The target was an HPr family phosphocarrier protein from Chlamydiia.

Target sequence: MEEKVEANVKVKNKLGLHVRPATQIARILQKRKAKVTLTYKGQSVNARSIMSIMILAAPKNAQLKIEVEGRDASATLKDILSAFHQKFGEDG

Starting nanobody, numbered sequentially along the chain: EVQLVESGGGLVQAGGSLRLSCAASGSTISNYDVGWYRQAPGKQRVVVASIYLIDAEVYSNSVKGRFTISRDNAKNTVYLQMNSLKPEDTAVYYCWLEISPSREYWGQGTQVTVSS

In silico complex, binder last:
């Protein structure tokens, strides 16, 4: 069954969506088949691409939209939200 | 032990609004994942809206902008505000609580019927 879900999320880690958070997002998605799009200030990128995530240049407190579409969309979105909530293992 | 009781369903015309409530007992809801699912006739139960990780709101694309999930920890109650209802929203709506990956609970469901 295909699902399409979305959520808004805030970047809580001090350094924002630099290479380490972008890599963590990409690793989460390697185990998933859902299509994931991140949108910041009207710019949308493929969340499977580390470089594309970094191009958003989303700093601490940035508000992003996450859209996930696929058979495992809800589970995929939950994993990504957990990473944001945990500040990607970094300082806030 | 843990019980979830939905209320607020009914028959409404397209374009109308309903507010669903889910009263929880036997467990608090304040630190756990909660949400609403729906099941239309002949279809699988699917997510409508949920709150993960205390405050992360997740919506199905089909209801985003029309439905709002919320919770009142003092009343141990989860709400679903449903605006701009469409016939496609017709379903049984279920409250959901997950304390851990192996401990989830469901309400009995409340029917929502949207007529054109």
């Amino acid at each position: 069954m295909e699902e399409k879900v979305e959520a808004n999320v805030k970047v809580k880690n001090k350094l924002g969506l630099h290479v380490r958070p972008a890599t963590q997002i990409a690793r989460i998605l390697q185990k998933r088949k859902a299509k994931v799009t991140l949108t910041y200030k009207g710019q949308s990128v493929n969340a499977r691409s580390i470089m594309s995530i970094m191009i958003l240049a989303a700093p601490k407190n940035a508000q992003l939209k996450i859209e996930v579409e696929g058979r495992d969309a809800s589970a995929t979105l939950k994993d990504i939200l957990s990473a944001f909530h945990q500040k990607f293992g970094e300082d806030g | 032990e843990v019980q979830l009781v939905e209320s607020g369903g009914g028959l409404v015309q397209a374009g109308g609004s309903l507010r669903l409530s889910c009263a929880a007992s036997g467990s608090t809801i304040s630190n756990y994942d909660v949400g609403w699912y729906r099941q239309a006739p002949g279809k699988q139960r699917v997510v409508v809206a949920s709150i993960y990780l205390i405050d992360a709101e997740v919506y199905s694309n089909s209801v985003k902008g029309r439905f709002t999930i919320s919770r009142d920890n003092a009343k141990n109650t989860v709400y679903l505000q449903m605006n701009s209802l469409k016939p496609e929203d017709t379903a049984v709506y279920y409250c959901w609580l997950e304390i851990s990956p192996s401990r989830e609970y469901w309400g009995q469901g409340t029917q929502v019927t949207v007529s054109s």

All structures and outcomes described here were computed predictions, not laboratory measurements.

The first mutant changed the binder's tyrosine 52 to aspartate in CDR2, removing a ring that lay against the target's helical residues Lys78 and Leu81. It ranked far worse than the starting baseline. No reliable pose emerged, suggesting that a negative charge near the lysine could not replace the ring's packing.

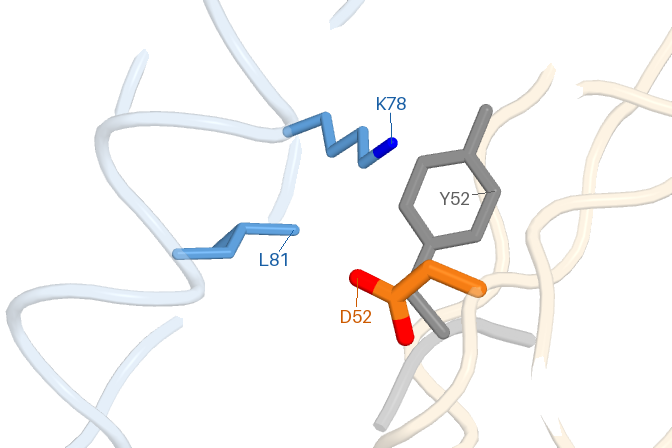
Tyrosine 52 to aspartate, with the old side chain in gray, the new one in orange and target Lys78 and Leu81 in blue. Dashes in these pictures mark polar contacts in a single prediction; only those that persist from model to model count as bonds in the text.

Tyrosine 52 to asparagine was next paired with leucine 53 to glutamate, whose original side chain touched target Leu81, Ser82 and His85. Predicted binding was far weaker. The binder could not be placed with confidence, perhaps because two polar groups now faced the target's leucine.

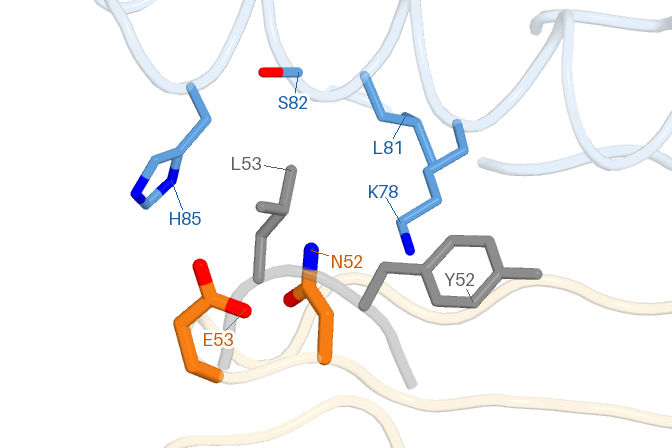
Tyrosine 52 to asparagine and leucine 53 to glutamate, overlaid on the earlier pose with target Lys78, Leu81, Ser82 and His85.

Mutating tyrosine 52 to arginine again removed the ring from target Lys78 and Leu81. This mutant ranked far worse and had no dependable pose. Arginine's flexibility and its positive charge beside a lysine were both plausible causes.

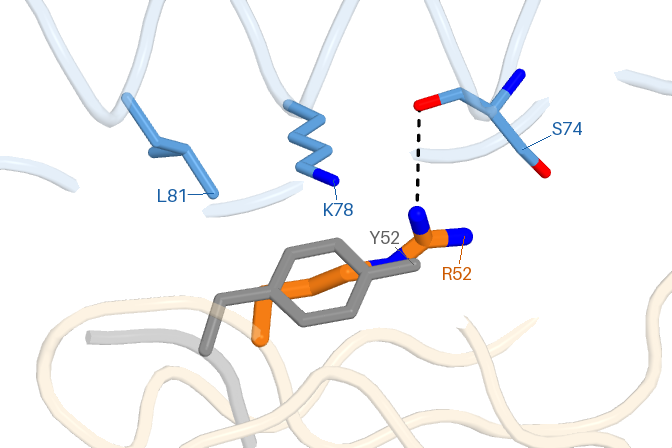
Tyrosine 52 to arginine, beside target Ser74, Lys78 and Leu81.

Tyrosine 52 to tryptophan enlarged the same ring, while glutamate 57 to tyrosine replaced a CDR2 residue that grazed target Glu6, Ala7 and Asn8. Predicted binding was essentially unchanged, and the baseline stayed. Trp52 reached target Ser74 and Leu77 as well as Lys78 and Leu81, whereas Tyr57 remained peripheral. Binder Asp55 gained a salt bridge to target Lys12, but Ala56 lost its packing on target Leu81, so gains and losses may have cancelled.

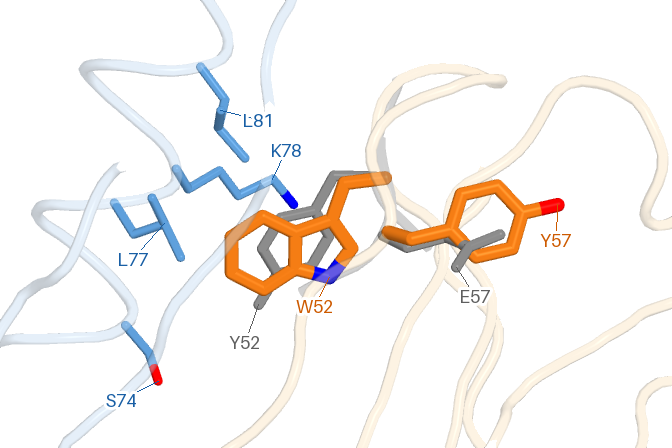
Tyrosine 52 to tryptophan and glutamate 57 to tyrosine, with target Ser74, Leu77, Lys78 and Leu81.

Another mutant combined leucine 53 to tyrosine, facing the target helix, with tyrosine 59 to alanine, at a CDR2 position hydrogen-bonded backbone to backbone with target Glu6. It ranked far worse. Without a credible pose, crowding at 53 could not be distinguished from loss of bulk at 59.

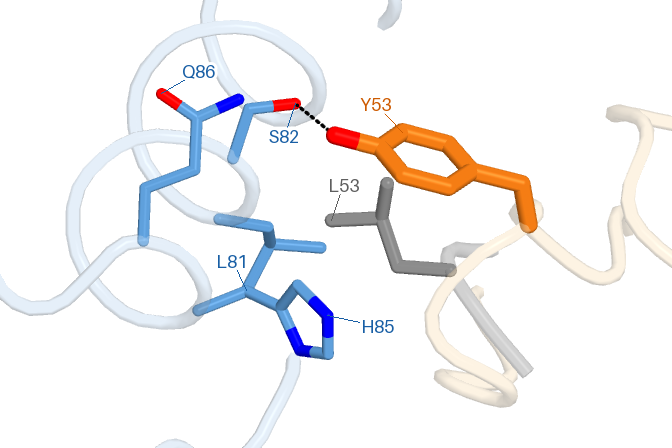
Leucine 53 to tyrosine, near target Leu81, Ser82, His85 and Gln86.

Valine 58 to glycine deleted a CDR2 side chain resting on target Leu77. Predicted binding became far weaker, and the pose uncertain. Besides giving up packing, glycine may have loosened the backbone running along the target's strand.

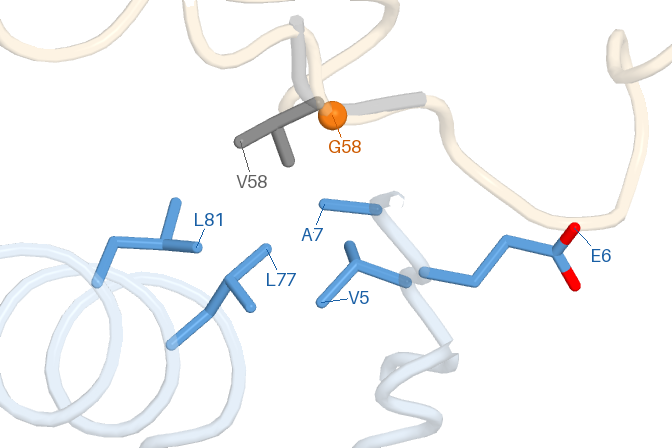
Valine 58 to glycine, with target Val5, Glu6, Ala7, Leu77 and Leu81.

Threonine 28 to serine, tyrosine 52 to glutamate and glutamate 98 to asparagine were tried together. Thr28 in CDR1 had no lasting contact, while Tyr52 packed against target Lys78 and Glu98 in CDR3 formed a salt bridge with it. The mutant ranked worse and lacked a reliable pose. Disturbing two partners of that lysine was a likely cause, although no mutation was isolated.

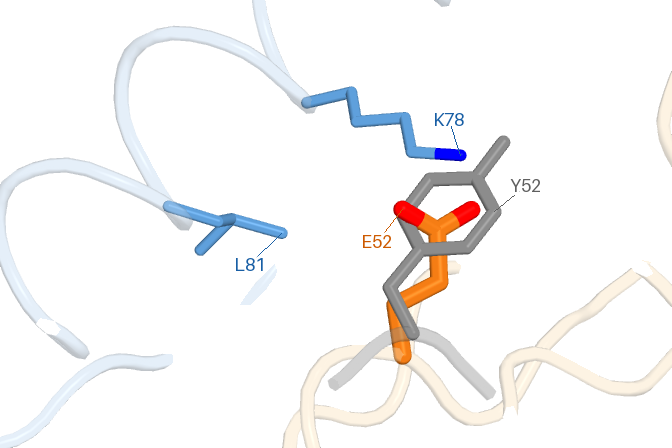
Tyrosine 52 to glutamate, beside target Lys78 and Leu81.

Leucine 53 to histidine and tyrosine 59 to isoleucine revisited the helix contact and the backbone bond to target Glu6. The pair ranked better and became the baseline. His53 made no persistent contact, but neighbouring Ile54 took over packing against target Leu81 and His85. Ile59 kept the backbone bond, which its preference for extended strands may have supported. Either mutation could have supplied the gain.

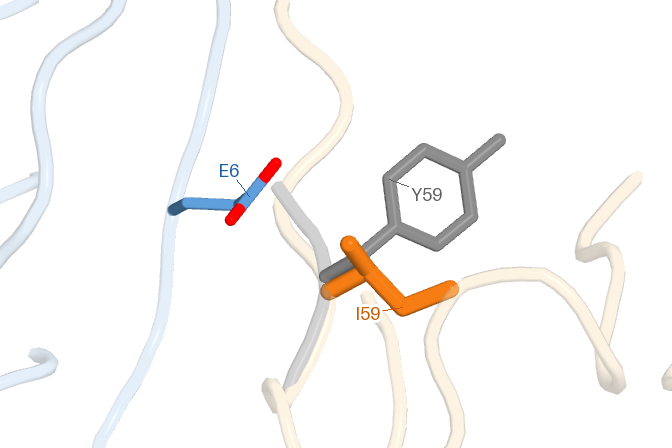
Tyrosine 59 to isoleucine, beside target Glu6.

Isoleucine 59 to arginine then altered that backbone partner of target Glu6 alone. Predicted binding was far weaker, with no trustworthy pose. A charge complementary to the glutamate was apparently less useful here than a bulky, largely hydrophobic side chain.

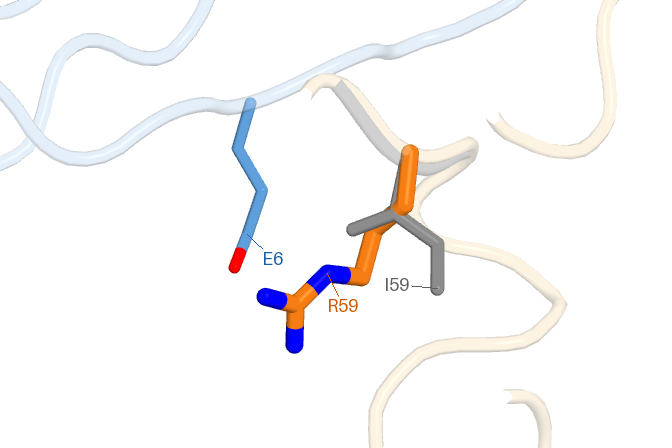
Isoleucine 59 to arginine, beside target Glu6.

Tyrosine 52 to glutamine and alanine 56 to serine changed two CDR2 residues that touched target Lys78 and Leu81. The result ranked far worse. No convincing complex formed in the model, possibly because both replacements were too polar for this patch.

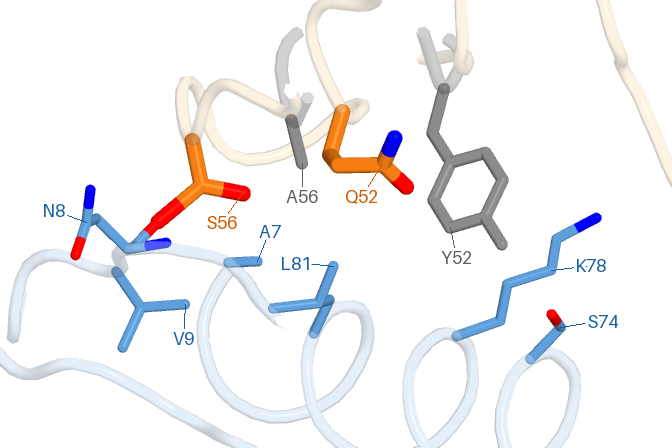
Tyrosine 52 to glutamine and alanine 56 to serine, with target residues including Val9, Lys78 and Leu81.

Tyrosine 52 to asparagine returned alongside valine 58 to alanine, removing the ring from target Lys78 and shortening a contact with target Val5 and Leu77. Predicted binding was far weaker, and the pose unresolved. Loss of the ring may have sufficed, since every earlier mutant without it had also declined.

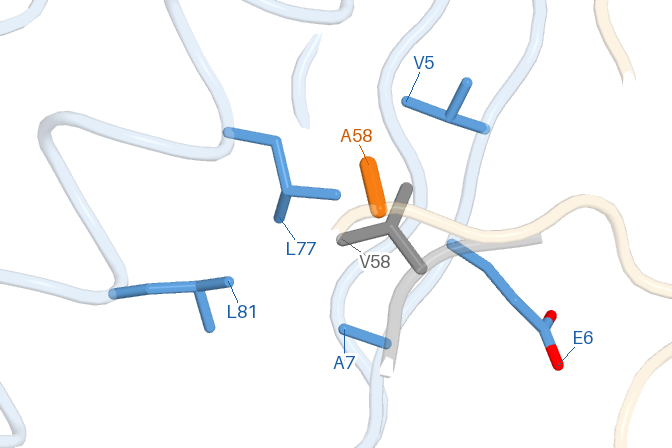
Valine 58 to alanine, with target Val5, Glu6, Ala7, Leu77 and Leu81.

Glutamate 57 to isoleucine replaced a residue that only brushed target Glu6 and Ala7. The ranking hardly moved, and the baseline was retained. Isoleucine's contacts were equally faint, suggesting that this side chain contributed little.

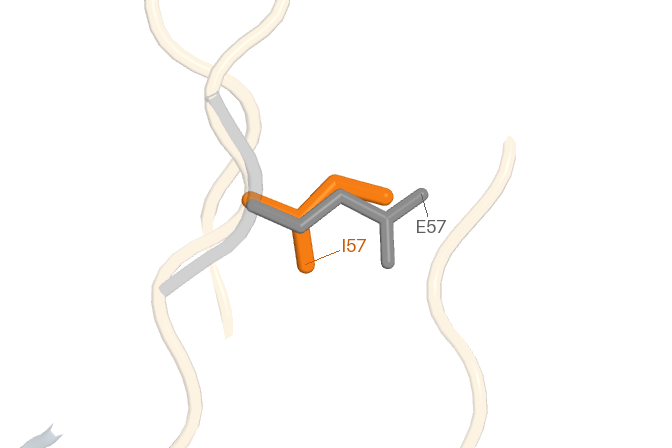
Glutamate 57 to isoleucine, with no target residue near enough to draw.

In CDR3, proline 101 to leucine changed a residue with no stable target contact. This mutant ranked worse. Leucine did not engage the target either, so the contacts offered no explanation.

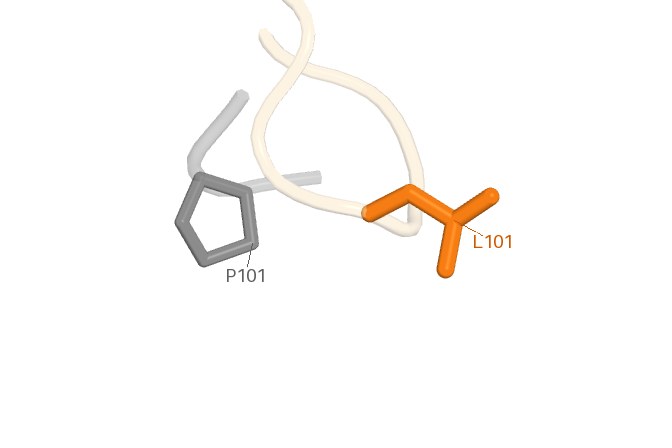
Proline 101 to leucine, with the old binder overlaid on the new pose and no target residue near enough to draw.

Histidine 53 to leucine was coupled with isoleucine 54 to valine; of the old pair, only Ile54 lay against target Leu81 and His85. Predicted binding was stronger, and both mutations were carried forward. Leu53 reclaimed those contacts, Val54 made no steady ones, and Ala56 left target Leu81. The patch seemed to accept an aliphatic side chain from either position, although why this arrangement was preferred remained unclear.

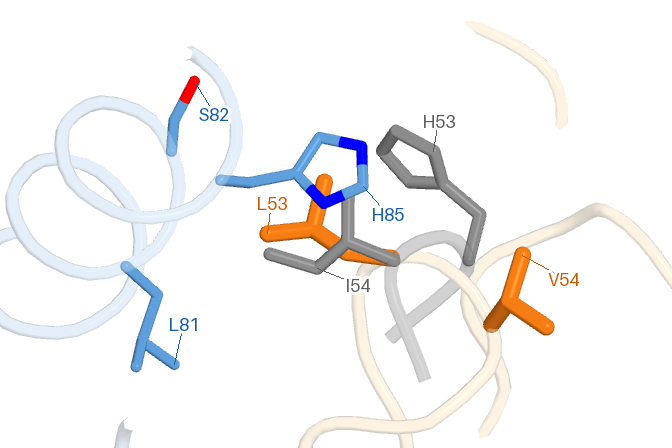
Histidine 53 to leucine and isoleucine 54 to valine, near target Leu81, Ser82 and His85.

The next mutant combined tyrosine 52 to tryptophan, valine 58 to alanine and glutamate 98 to glutamine. Tyr52 had packed against target Lys78, Glu98 had paired with its charge, and Val58 had touched target Val5 and Leu77. The combination ranked better and became the baseline. In a shifted pose, Trp52 covered target Lys78, Leu81 and Ser82, while Ala58 and Gln98 made only glancing contacts. In the binder's framework, Gln44 now hydrogen-bonded to the backbone of target Arg71, and Val47 met target Val5 and Ser74. This broader footprint probably outweighed the lost salt bridges from binder positions 33 and 98 to target Lys78, and Leu53's departure from target Leu81. No single mutation could be credited.

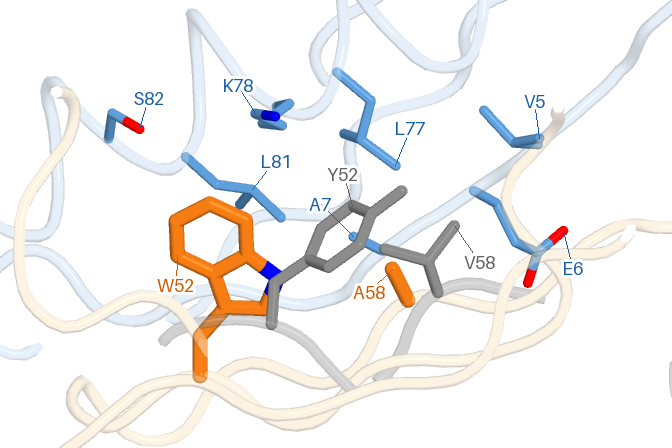
Valine 58 to alanine and tyrosine 52 to tryptophan, with target residues including Val5, Leu77, Lys78, Leu81 and Ser82.

Proline 101 to leucine was then repeated, with the proline now skimming target Gln86. Predicted binding grew stronger, and the mutation was kept. Leu101 packed against target Ser82 and Gln86. The shifted pose had presumably brought the helix within reach, turning a previously unfavourable mutation into a useful one.

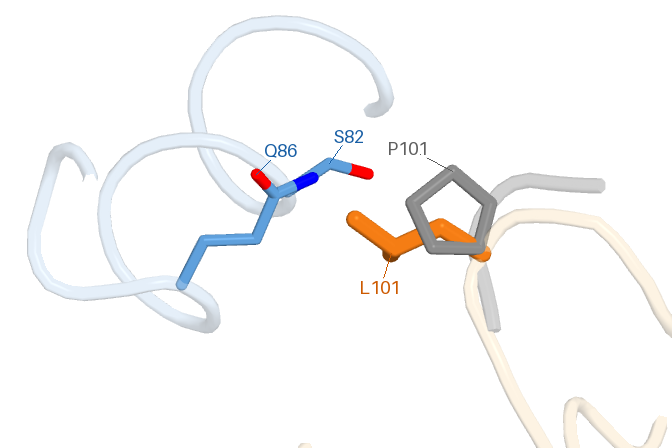
Proline 101 to leucine, beside target Ser82 and Gln86.

Aspartate 55 to tyrosine replaced a CDR2 residue that formed salt bridges with target Lys10 and Lys12. The mutant ranked better and was adopted as the baseline. Tyr55 made a backbone-to-backbone hydrogen bond with target Lys10 and lay against Lys12, Phe84 and His85. Binder Ala56 regained target Leu81, while Val54 lost a contact with target His85. Ring burial and backbone pairing were probably worth more than salt bridges that competed with water.

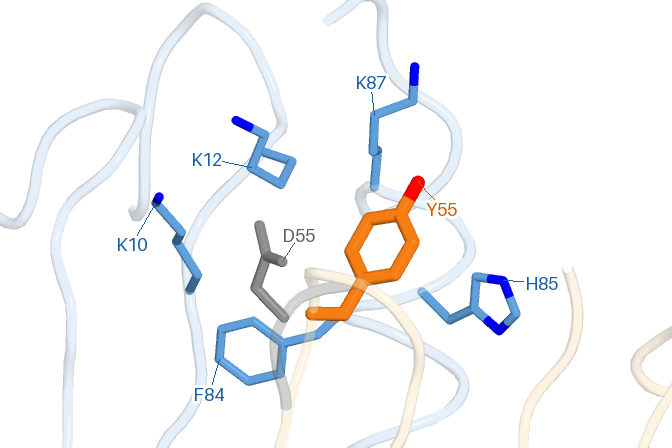
Aspartate 55 to tyrosine, among target Lys10, Lys12, Phe84, His85 and Lys87.

Tyrosine 55 to histidine altered that ring, while alanine 58 to histidine enlarged a residue resting on target Ala7. Predicted binding was far weaker. No reliable pose was found; poorer packing at 55, crowding at 58, or both could have been responsible.

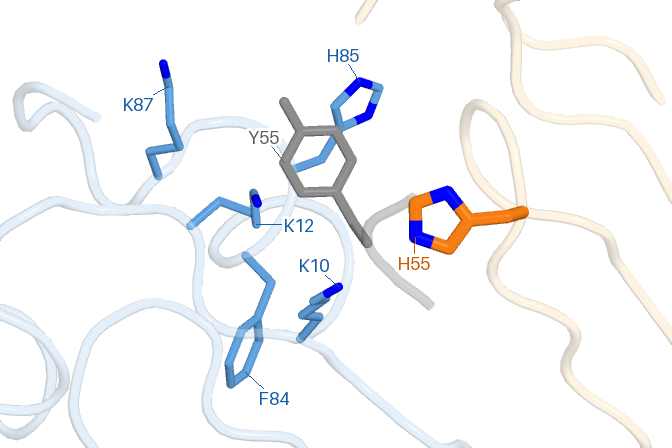
Tyrosine 55 to histidine, overlaid on the earlier pose with target Lys10, Lys12, Phe84, His85 and Lys87.

Leucine 101 to glutamine put a polar side chain where leucine had touched target Ser82 and Gln86. It ranked about level with the baseline and was not kept. Gln101 hydrogen-bonded to target Gln86, apparently compensating for the lost packing.

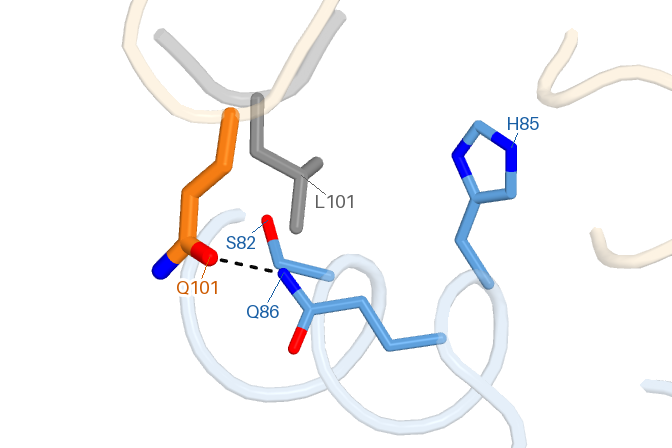
Leucine 101 to glutamine, near target Ser82, His85 and Gln86.

The best design overall was therefore the baseline established by aspartate 55 to tyrosine. It differed from the start at Trp52, Val54, Tyr55, Ala58, Ile59, Gln98 and Leu101, ranked far better, and had a confidently predicted interface.

Final sequence: EVQLVESGGGLVQAGGSLRLSCAASGSTISNYDVGWYRQAPGKQRVVVASIWLVYAEAISNSVKGRFTISRDNAKNTVYLQMNSLKPEDTAVYYCWLQISLSREYWGQGTQVTVSS

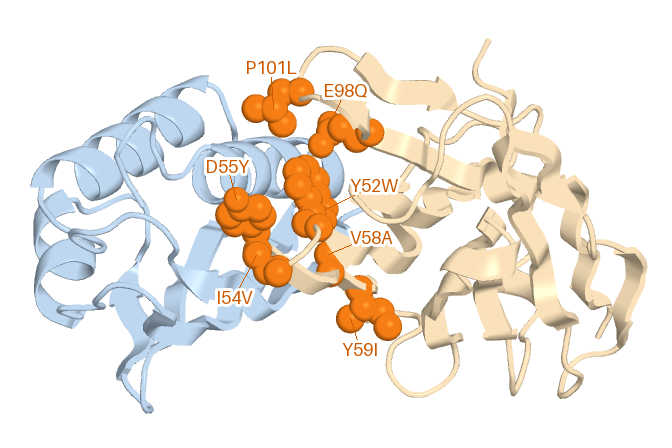
The whole final complex, with the target in pale blue, the binder in pale orange and side chains differing from the start as orange spheres.

Overall, the predictions favoured a binder that paired its backbone with the target's strand and covered the adjacent helix with aromatic and aliphatic groups. Binder positions 55, 57, 59 and 61 bonded to the backbones of target Lys10, Asn8, Glu6 and Lys4, respectively. The preferred side chains were a large aromatic at 52 over target Lys78 and Leu81, tyrosine at 55 against target Phe84 and His85, an aliphatic residue at 53 or 54, valine or alanine at 58, and isoleucine or tyrosine at 59. Position 57 was permissive, and 101 accepted leucine or glutamine once it could reach the helix. Framework residues 44, 46, 47 and 64 extended the interface, while binder Trp96 and Glu104 supplied packing and a countercharge for target Lys78. The predictions disfavoured charged or non-aromatic polar residues at 52, glycine at 58 and arginine at 59, as well as histidines placed together at 55 and 58.